# Designing a minibinder against DNA-binding protein HU

The starting design was a 91-residue helical minibinder, modelled with its third and fourth helices lying against the target, the bacterial DNA-binding protein HU.

Target sequence: MNKTELINAVAETSGLSKKDATKAVDAVFDSITEALRKGDKVQLIGFGNFEVRERAARKGRNPQTGEEMEIPASKVPAFKPGKALKDAVK

Starting binder sequence: SEEAELIAEADELIDEVENDPEVQKALKSSGLAILLAGILASLMEMKTNILNSPDSSPDSKRRARKNLKILIKVLKRIIENAKKKLAAKSQ

Predicted starting complex, target first:
């Protein structure tokens, strides 16, 4: 399922026009992106949670030189499925 | 202000969805629970971004206002459509 197919399904289920369904879908994904950019969590009841996870800085080795190097801290988006979603795919 | 009016309108819709029995009955019968959860969470996030913006850029605030207007319109339409479907069922 691609984004266009998702929009069509939303329009059909909600009774929205495709234009309004597009705007709604875009607005929801923009809202999730914006929350994660600020480090906030997004909790979607009956679906799951979006959050940002941090990976701490750590030591590693340059594979070409063998020198110790620092691997910097990083942030990654993550999705934690809720129980209902996990059960739905069983 | 325009922001205050948008926030008040969003709060009224959230209150209707959460506390108005006629609206709840229509939405429950529509099968849109997950979509509705996504829209409500987004409305609350956009309201927070507008109100608590020491870390928000002007572009981020403008995007939040645009999305808030969109989701208010969409939620009103979803409620209206759900009420029509419920009324048709009782015919």
């Amino acid at each position: 399922m691609n984004k266009t197919e998702l929009i069509n399904a939303v329009a059909e289920t909600s009774g929205l026009s495709k234009k309004d369904a597009t705007k709604a879908v875009d607005a929801v994904f923009d809202s999730i992106t914006e929350a994660l950019r600020k480090g906030d969590k997004v909790q979607l009841i009956g679906f799951g949670n979006f959050e940002v996870r941090e990976r701490a800085a750590r030591k590693g080795r340059n594979p070409q030189t063998g020198e110790e190097m620092e691997i910097p801290a990083s942030k990654v988006p993550a999705f934690k499925p809720g129980k209902a979603l996990k059960d739905a795919v069983k | 202000s325009e922001e205050a009016e948008l926030i008040a309108e969003a709060d009224e819709l959230i209150d209707e969805v959460e506390n108005d029995p006629e609206v709840q009955k229509a939405l429950k019968s529509s099968g849109l629970a997950i979509l509705l959860a996504g829209i409500l969470a987004s409305l609350m996030e956009m309201k927070t971004n507008i109100l608590n913006s020491p870390d928000s850029s002007p572009d981020s605030k403008r995007r939040a206002r645009k999305n808030l207007k969109i989701l208010i319109k969409v939620l009103k339409r979803i409620i209206e459509n759900a009420k029509k479907k419920l009324a048709a069922k009782s015919q």

The binder's third helix ran from the target's Thr13 and Ser14 to its Ala35 and Lys38, and also reached its Phe47. The fourth helix packed along the target's Leu16, Lys23, Ala24 and Ala27, with polar contacts to the target's Glu34 at one end and the backbone of its Ser14 and Gly15 at the other.

All structures and effects of sequence changes described here were inferred by computation, and none was measured. Each step made one or more replacements in the parent sequence, meaning the best binder up to that point.

## 1. Asn49Ala and Leu71Phe

In helix 3, Asn49 had hydrogen-bonded to the target's Lys38, while Leu71 in helix 4 had packed against the target's Ala24 and Ala27. Compared with the parent sequence, the pair of replacements was predicted to reduce affinity and was dropped.

The variant could not be placed reliably on the target. Alanine cannot make the side-chain hydrogen bond, and phenylalanine may have been too bulky against the target's helix, but the two effects could not be separated.

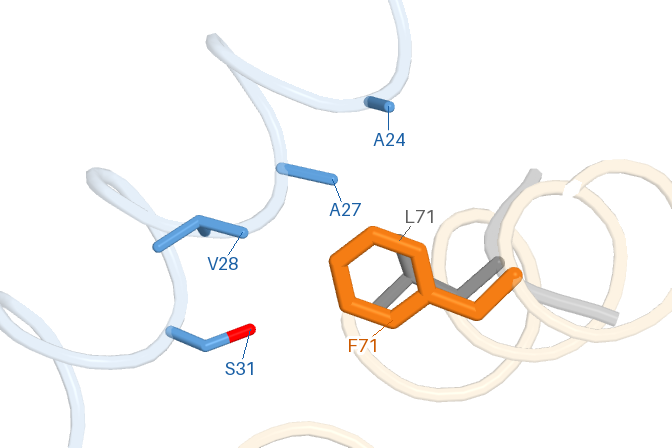
Leu71Phe is shown with the old side chain in gray, the new one in orange, and the target's Ala24, Ala27, Val28 and Ser31 in blue. Each close-up shows one of several predicted models, with close polar atoms joined by dashes; the text goes by what most predictions agree on, which may be fewer bonds.

## 2. Ala41Glu, Glu45Asp, Arg63Leu and Lys85Glu

Ala41 had grazed the target's Gln43 and Leu44, and Lys85 its Thr13. Glu45 had rested on the target's Ala35 near its Asp40, and Arg63 had formed a salt bridge with its Glu34. Predicted binding suffered, and the parent sequence stayed.

No dependable pose emerged. Added negative charge at position 41 and the missing salt bridge were both possible causes.

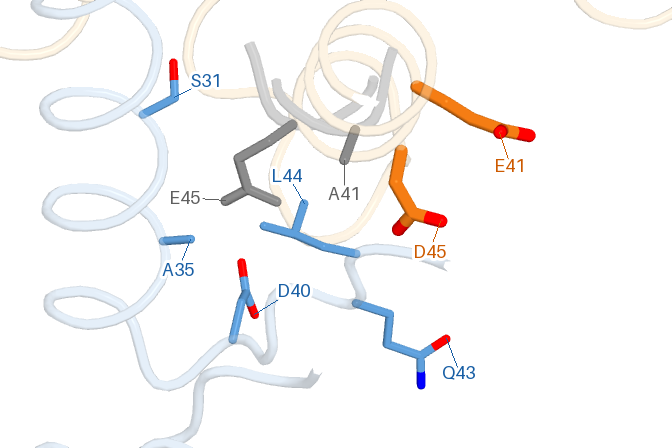
Glu45Asp and Ala41Glu are overlaid on the parent's pose, near the target's Ser31, Ala35, Asp40, Gln43 and Leu44.

## 3. Ser42Trp and Leu71Ala

Ser42 in helix 3 had lightly touched the target's Val28 and Ser31, and Leu71 had covered its Ala24 and Ala27. With these replacements, the binder was modelled to grip the target less well, and neither was kept.

The docking was uncertain. Tryptophan may have crowded a space that suited serine, while alanine would have withdrawn much of leucine's nonpolar surface.

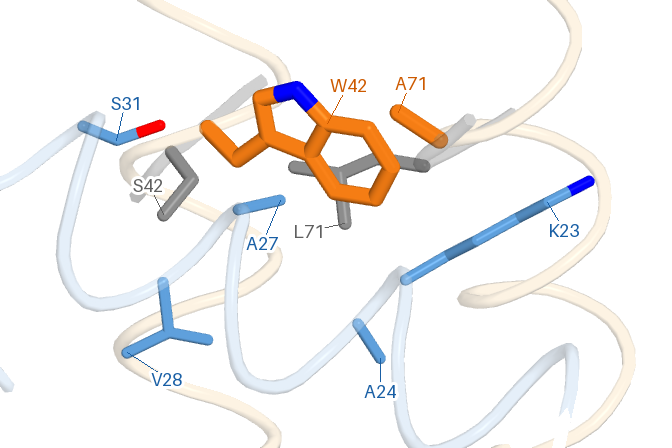
Ser42Trp and Leu71Ala are shown with the target's Lys23, Ala24, Ala27, Val28 and Ser31.

## 4. Lys73Leu

Lys73 in helix 4 had sat close to another positive charge, the target's Lys23. With leucine there, the binder was expected to bind much as before, so the parent sequence was retained.

Leu73 made no lasting contact with the target. The binder's Arg63 also ceased to lie near the target's Arg37. Relieving these like-charge pairings brought no gain, perhaps because water already screened them.

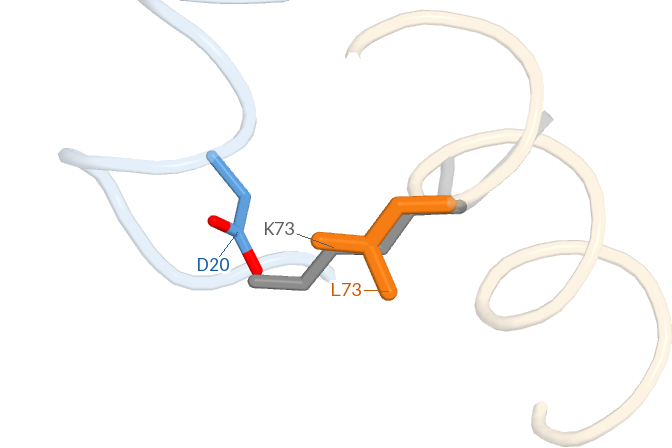
Lys73Leu is shown beside the target's Asp20.

## 5. Arg63Asn and Lys73Tyr

Arg63 had paired with the target's Glu34 while lying near its Arg37, and Lys73 had neighbored its Lys23. The computed verdict on the two replacements was neutral, and they were not adopted.

Asn63 had no consistent partner, whereas Tyr73 packed against the target's Asp20 and hydrogen-bonded to it. Either the salt bridge had contributed little or the new contact made up for its loss.

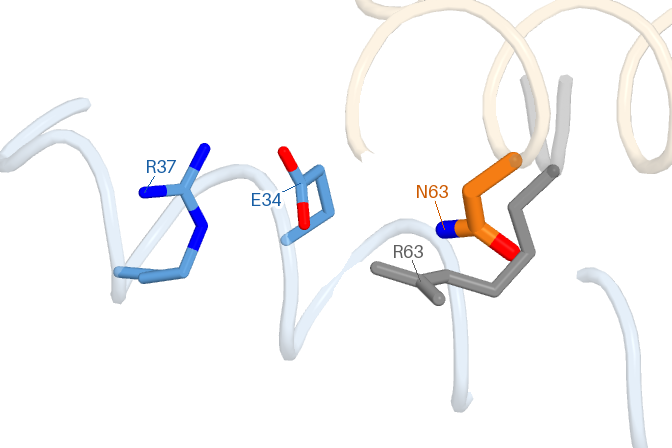
Arg63Asn is shown with the target's Glu34 and Arg37.

## 6. Thr48Ser and Arg77Gln

Thr48 in helix 3 had made no persistent target contact, and Arg77 in helix 4 had leaned on the target's Leu16. Relative to the parent sequence, these replacements were predicted to enhance affinity, and both were carried forward.

Ser48 just reached the target's Lys38, and Gln77 still packed on the target's Leu16. Shedding a positive charge may have helped against this lysine-rich target, but the contacts changed too little to explain the gain or assign it to either replacement.

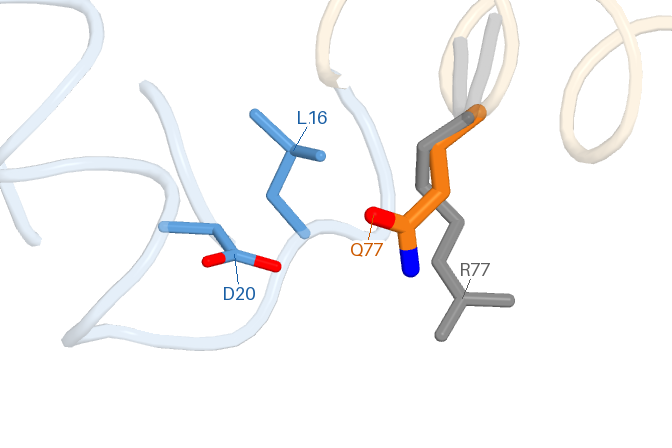
Arg77Gln is shown with the target's Leu16 and Asp20.

## 7. Leu35Lys, Ser42Glu, Glu45Ala and Val74Ala

In the updated parent sequence, Leu35 had packed on the target's Val10, and Val74 on its Leu16 and Ala24. Ser42 had skimmed the target's Val28 and Ser31, while Glu45 had touched its Ala35 and formed a salt bridge with its Lys38. Modelled binding suffered badly, and the set was discarded.

No convincing complex was obtained. Putting charges beside nonpolar target residues while trimming other side chains probably undermined the packing in several places.

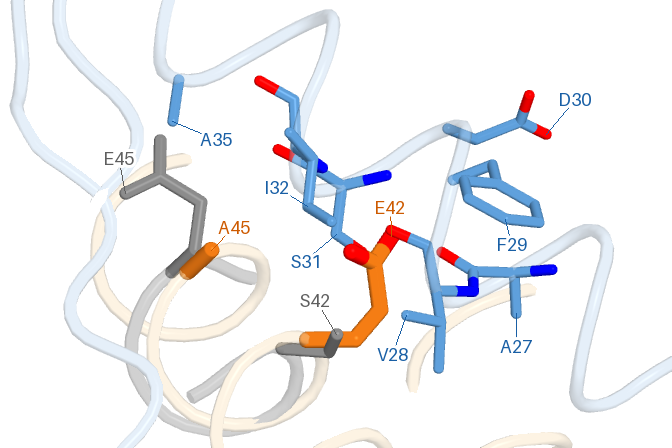
Glu45Ala and Ser42Glu are overlaid on the parent's pose, with target residues including Val28, Ser31 and Ala35.

## 8. Leu32Gln and Glu45Phe

Leu32 in helix 3 had lain against the target's Thr13 and Ser14. Glu45 had been close to the target's Ala35, Lys38 and Asp40. With both replaced, the binder's predicted grip weakened, so the parent sequence stood.

Gln32 kept the same neighbors, and Phe45 packed on the target's Glu34, Ala35 and Asp40. The binder's Asn49 switched its hydrogen bond from the target's Lys38 to its Asp40. An aromatic ring among acidic groups may have been a poor trade for the salt bridge, though the more polar residue at 32 could also have been responsible.

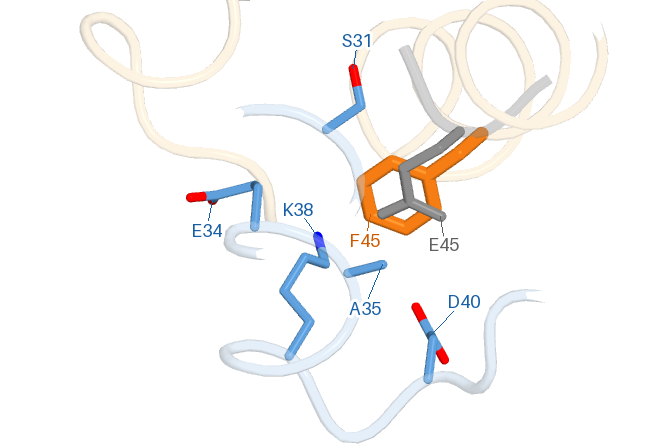
Glu45Phe is shown with the target's Ser31, Glu34, Ala35, Lys38 and Asp40.

## 9. Leu71Val

Leu71 had packed on the target's Ala27 in the parent sequence. With valine in its place, the binder was expected to bind less avidly, and leucine was kept.

Val71 scarcely reached that alanine. The binder's Asn67 lost contact with it too, while the binder's Ile39 gained contact with the target's Ala24. This single replacement suggested that leucine's reach mattered, in keeping with the earlier alanine variant, while the phenylalanine variant hinted that greater bulk was no better.

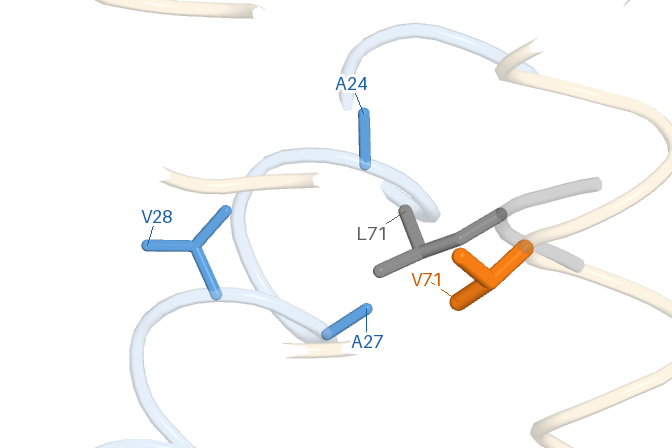
Leu71Val is shown with the target's Ala24, Ala27 and Val28.

## 10. Ser56Ala and Asn81Arg

Ser56, in a binder loop, had no regular target partner. Asn81 in helix 4 had hydrogen-bonded to the backbone of the target's Ser14 and Gly15. The prediction for this pair was unfavorable, and it was set aside.

The binding pose was poorly defined. Arginine was probably too long to reproduce asparagine's backbone bonds, although an effect on the binder's loop could not be excluded.

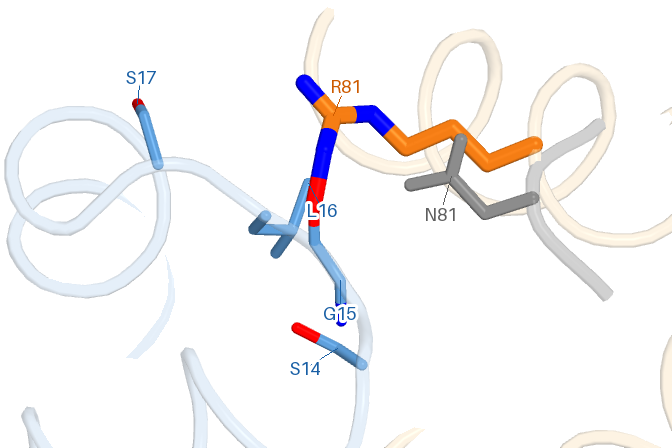
Asn81Arg is shown with the target's Ser14, Gly15, Leu16 and Ser17.

## 11. Gly38Ile

Gly38 in helix 3 had made only glancing contact with the target's Val28 and Leu44. Isoleucine was predicted to preserve the affinity of the parent sequence, which remained in place.

Ile38 packed against both target residues. The nonpolar match was reasonable, but the cost of accommodating a large branched side chain may have cancelled the benefit.

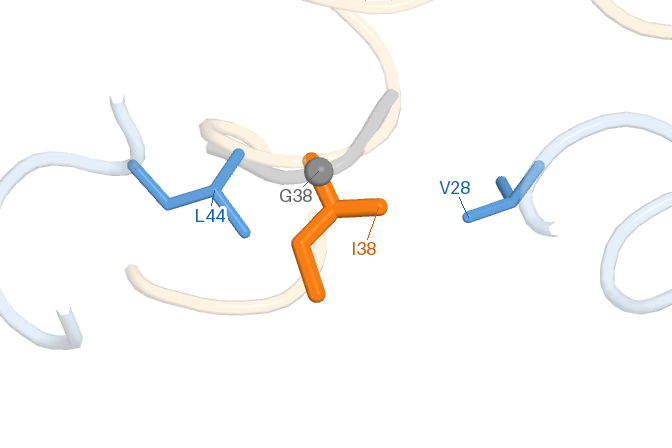
Gly38Ile is shown with the target's Val28 and Leu44.

## 12. Glu45Asp and Asn81Tyr

Glu45 had packed on the target's Ala35 and paired with its Lys38, and Asn81 had bonded to the backbone of its Ser14 and Gly15. Computed binding fell sharply, and both replacements were rejected.

The variant had no trustworthy pose. Aspartate may have been too short for the salt bridge while keeping a negative charge near the target's Asp40, and tyrosine was unlikely to mimic asparagine's compact amide.

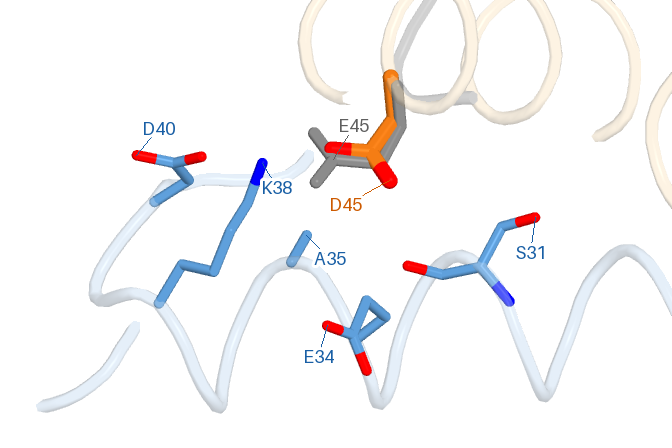
Glu45Asp is overlaid on the parent's pose, with the target's Ser31, Glu34, Ala35, Lys38 and Asp40.

## 13. Ala41Gly, Ser42Arg, Ile70Leu and Gln77Phe

Ala41 had brushed the target's strand from Val42 to Leu44, and Ser42 its Val28 and Ser31. Ile70 had packed on the target's Lys23, and Gln77 on its Leu16. The modelled grip was far worse with these replacements, and none was retained.

Its position on the target was unresolved. Glycine may have loosened helix 3 and arginine may have crowded the interface, but no single cause could be identified.

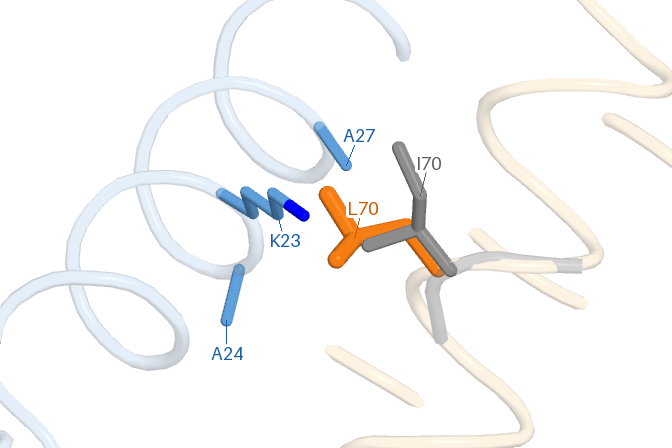
Ile70Leu is overlaid on the parent's pose, beside the target's Lys23, Ala24 and Ala27.

## 14. Gly38Ala

The binder's Gly38 had offered little surface to the target's Val28 and Leu44. With alanine, the binder was expected to bind far more avidly, and this variant became the parent sequence.

Ala38 packed on the same target residues as isoleucine had. Its methyl group probably filled a shallow hydrophobic gap without crowding it. Alanine also favors a helix more than either glycine or isoleucine does, which may have added to the gain.

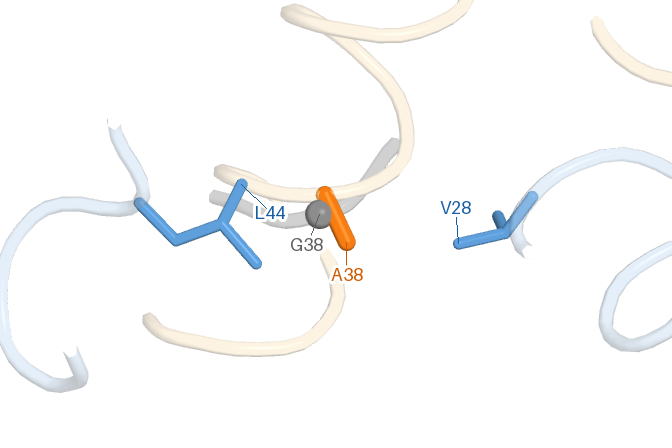
Gly38Ala is shown with the target's Val28 and Leu44.

## 15. Glu45Tyr, Asn49Glu, Lys73Gln and Asn81Thr

Glu45 and Asn49 had both engaged the target's Lys38, with Glu45 also resting on its Ala35. In this parent sequence, Lys73 had formed a salt bridge with the target's Asp20, and Asn81 still bonded to the backbone of its Ser14 and Gly15. The computed call was strongly unfavorable, and the parent sequence was kept.

Tyr45 packed on the target's Glu34 and Ala35, and Glu49 formed a salt bridge with its Lys38. Gln73 lost steady contact, and Thr81 only grazed the target's Ser14 and Gly15. The missing backbone bonds were a plausible cause, since every variant lacking Asn81 had fared worse, but the other replacements may have contributed.

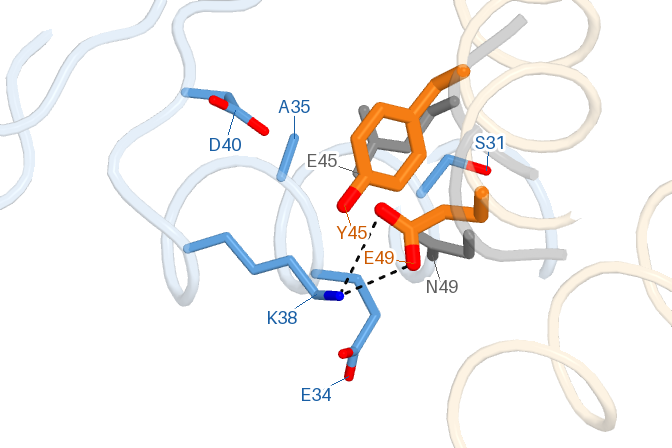
Glu45Tyr and Asn49Glu are shown with the target's Ser31, Glu34, Ala35, Lys38 and Asp40.

## 16. Gly31Lys, Glu45Ile, Asn49Thr and Pro54Asp

Of the two loop residues, Gly31 had lightly touched the target's Thr13, and Pro54 had no stable contact. Glu45 had packed on the target's Ala35 and paired with its Lys38 near its Asp40, while Asn49 had hydrogen-bonded to the same lysine. Together, the replacements were predicted to enhance affinity over the parent sequence, and all were kept.

Ile45 packed on the target's Ser31, Ala35 and Val42, and Thr49 preserved the hydrogen bond. Neither loop position changed its contacts. The binder's Leu35 and Met46 gained packing on the target's Val10 and Glu34, respectively, while the binder's Ile34 lost contact with the target's Gly46. Isoleucine plausibly suited this partly nonpolar patch and removed repulsion from the target's Asp40, although its contribution was not isolated.

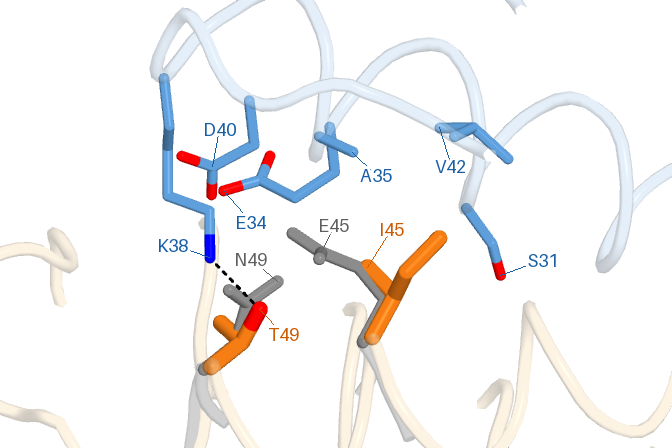
Glu45Ile and Asn49Thr are shown with the target's Ser31, Glu34, Ala35, Lys38, Asp40 and Val42.

## The resulting design

The best design combined the replacements from steps 6, 14 and 16. It had a confidently modelled interface and was predicted to bind far better than the starting design.

Final binder sequence: SEEAELIAEADELIDEVENDPEVQKALKSSKLAILLAAILASLMIMKSTILNSDDSSPDSKRRARKNLKILIKVLKQIIENAKKKLAAKSQ

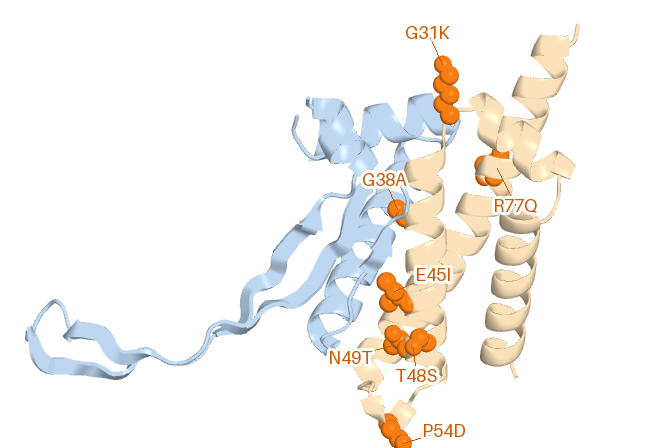
The final complex is shown with the target in pale blue, the binder in pale orange, and side chains that differ from the start as orange spheres.

## What the predictions favored

The predictions favored nonpolar side chains of closely matched size. The clearest cases were alanine at binder position 38, against the target's Val28 and Leu44, and leucine at 71, against its Ala24 and Ala27. Isoleucine at 45 was supported only in combination. The binder's Leu32, Ile34, Leu35 and Met46 extended the packing along helix 3, while its Val74, Gln77 and Ile78 gathered around the target's Leu16.

The favored polar contacts came from the binder's Asn81, bonded to the backbone of the target's Ser14 and Gly15, and from a small hydrogen-bonding residue at 49, facing the target's Lys38. The binder's Arg63 and Lys73 formed salt bridges in the final model but had appeared replaceable in the starting design.

The predictions argued against shortening the binder's Leu71. More tentatively, because these replacements always came with others, they disfavored bulky or charged residues at binder position 42, aspartate or aromatic rings at 45, and giving up Asn81.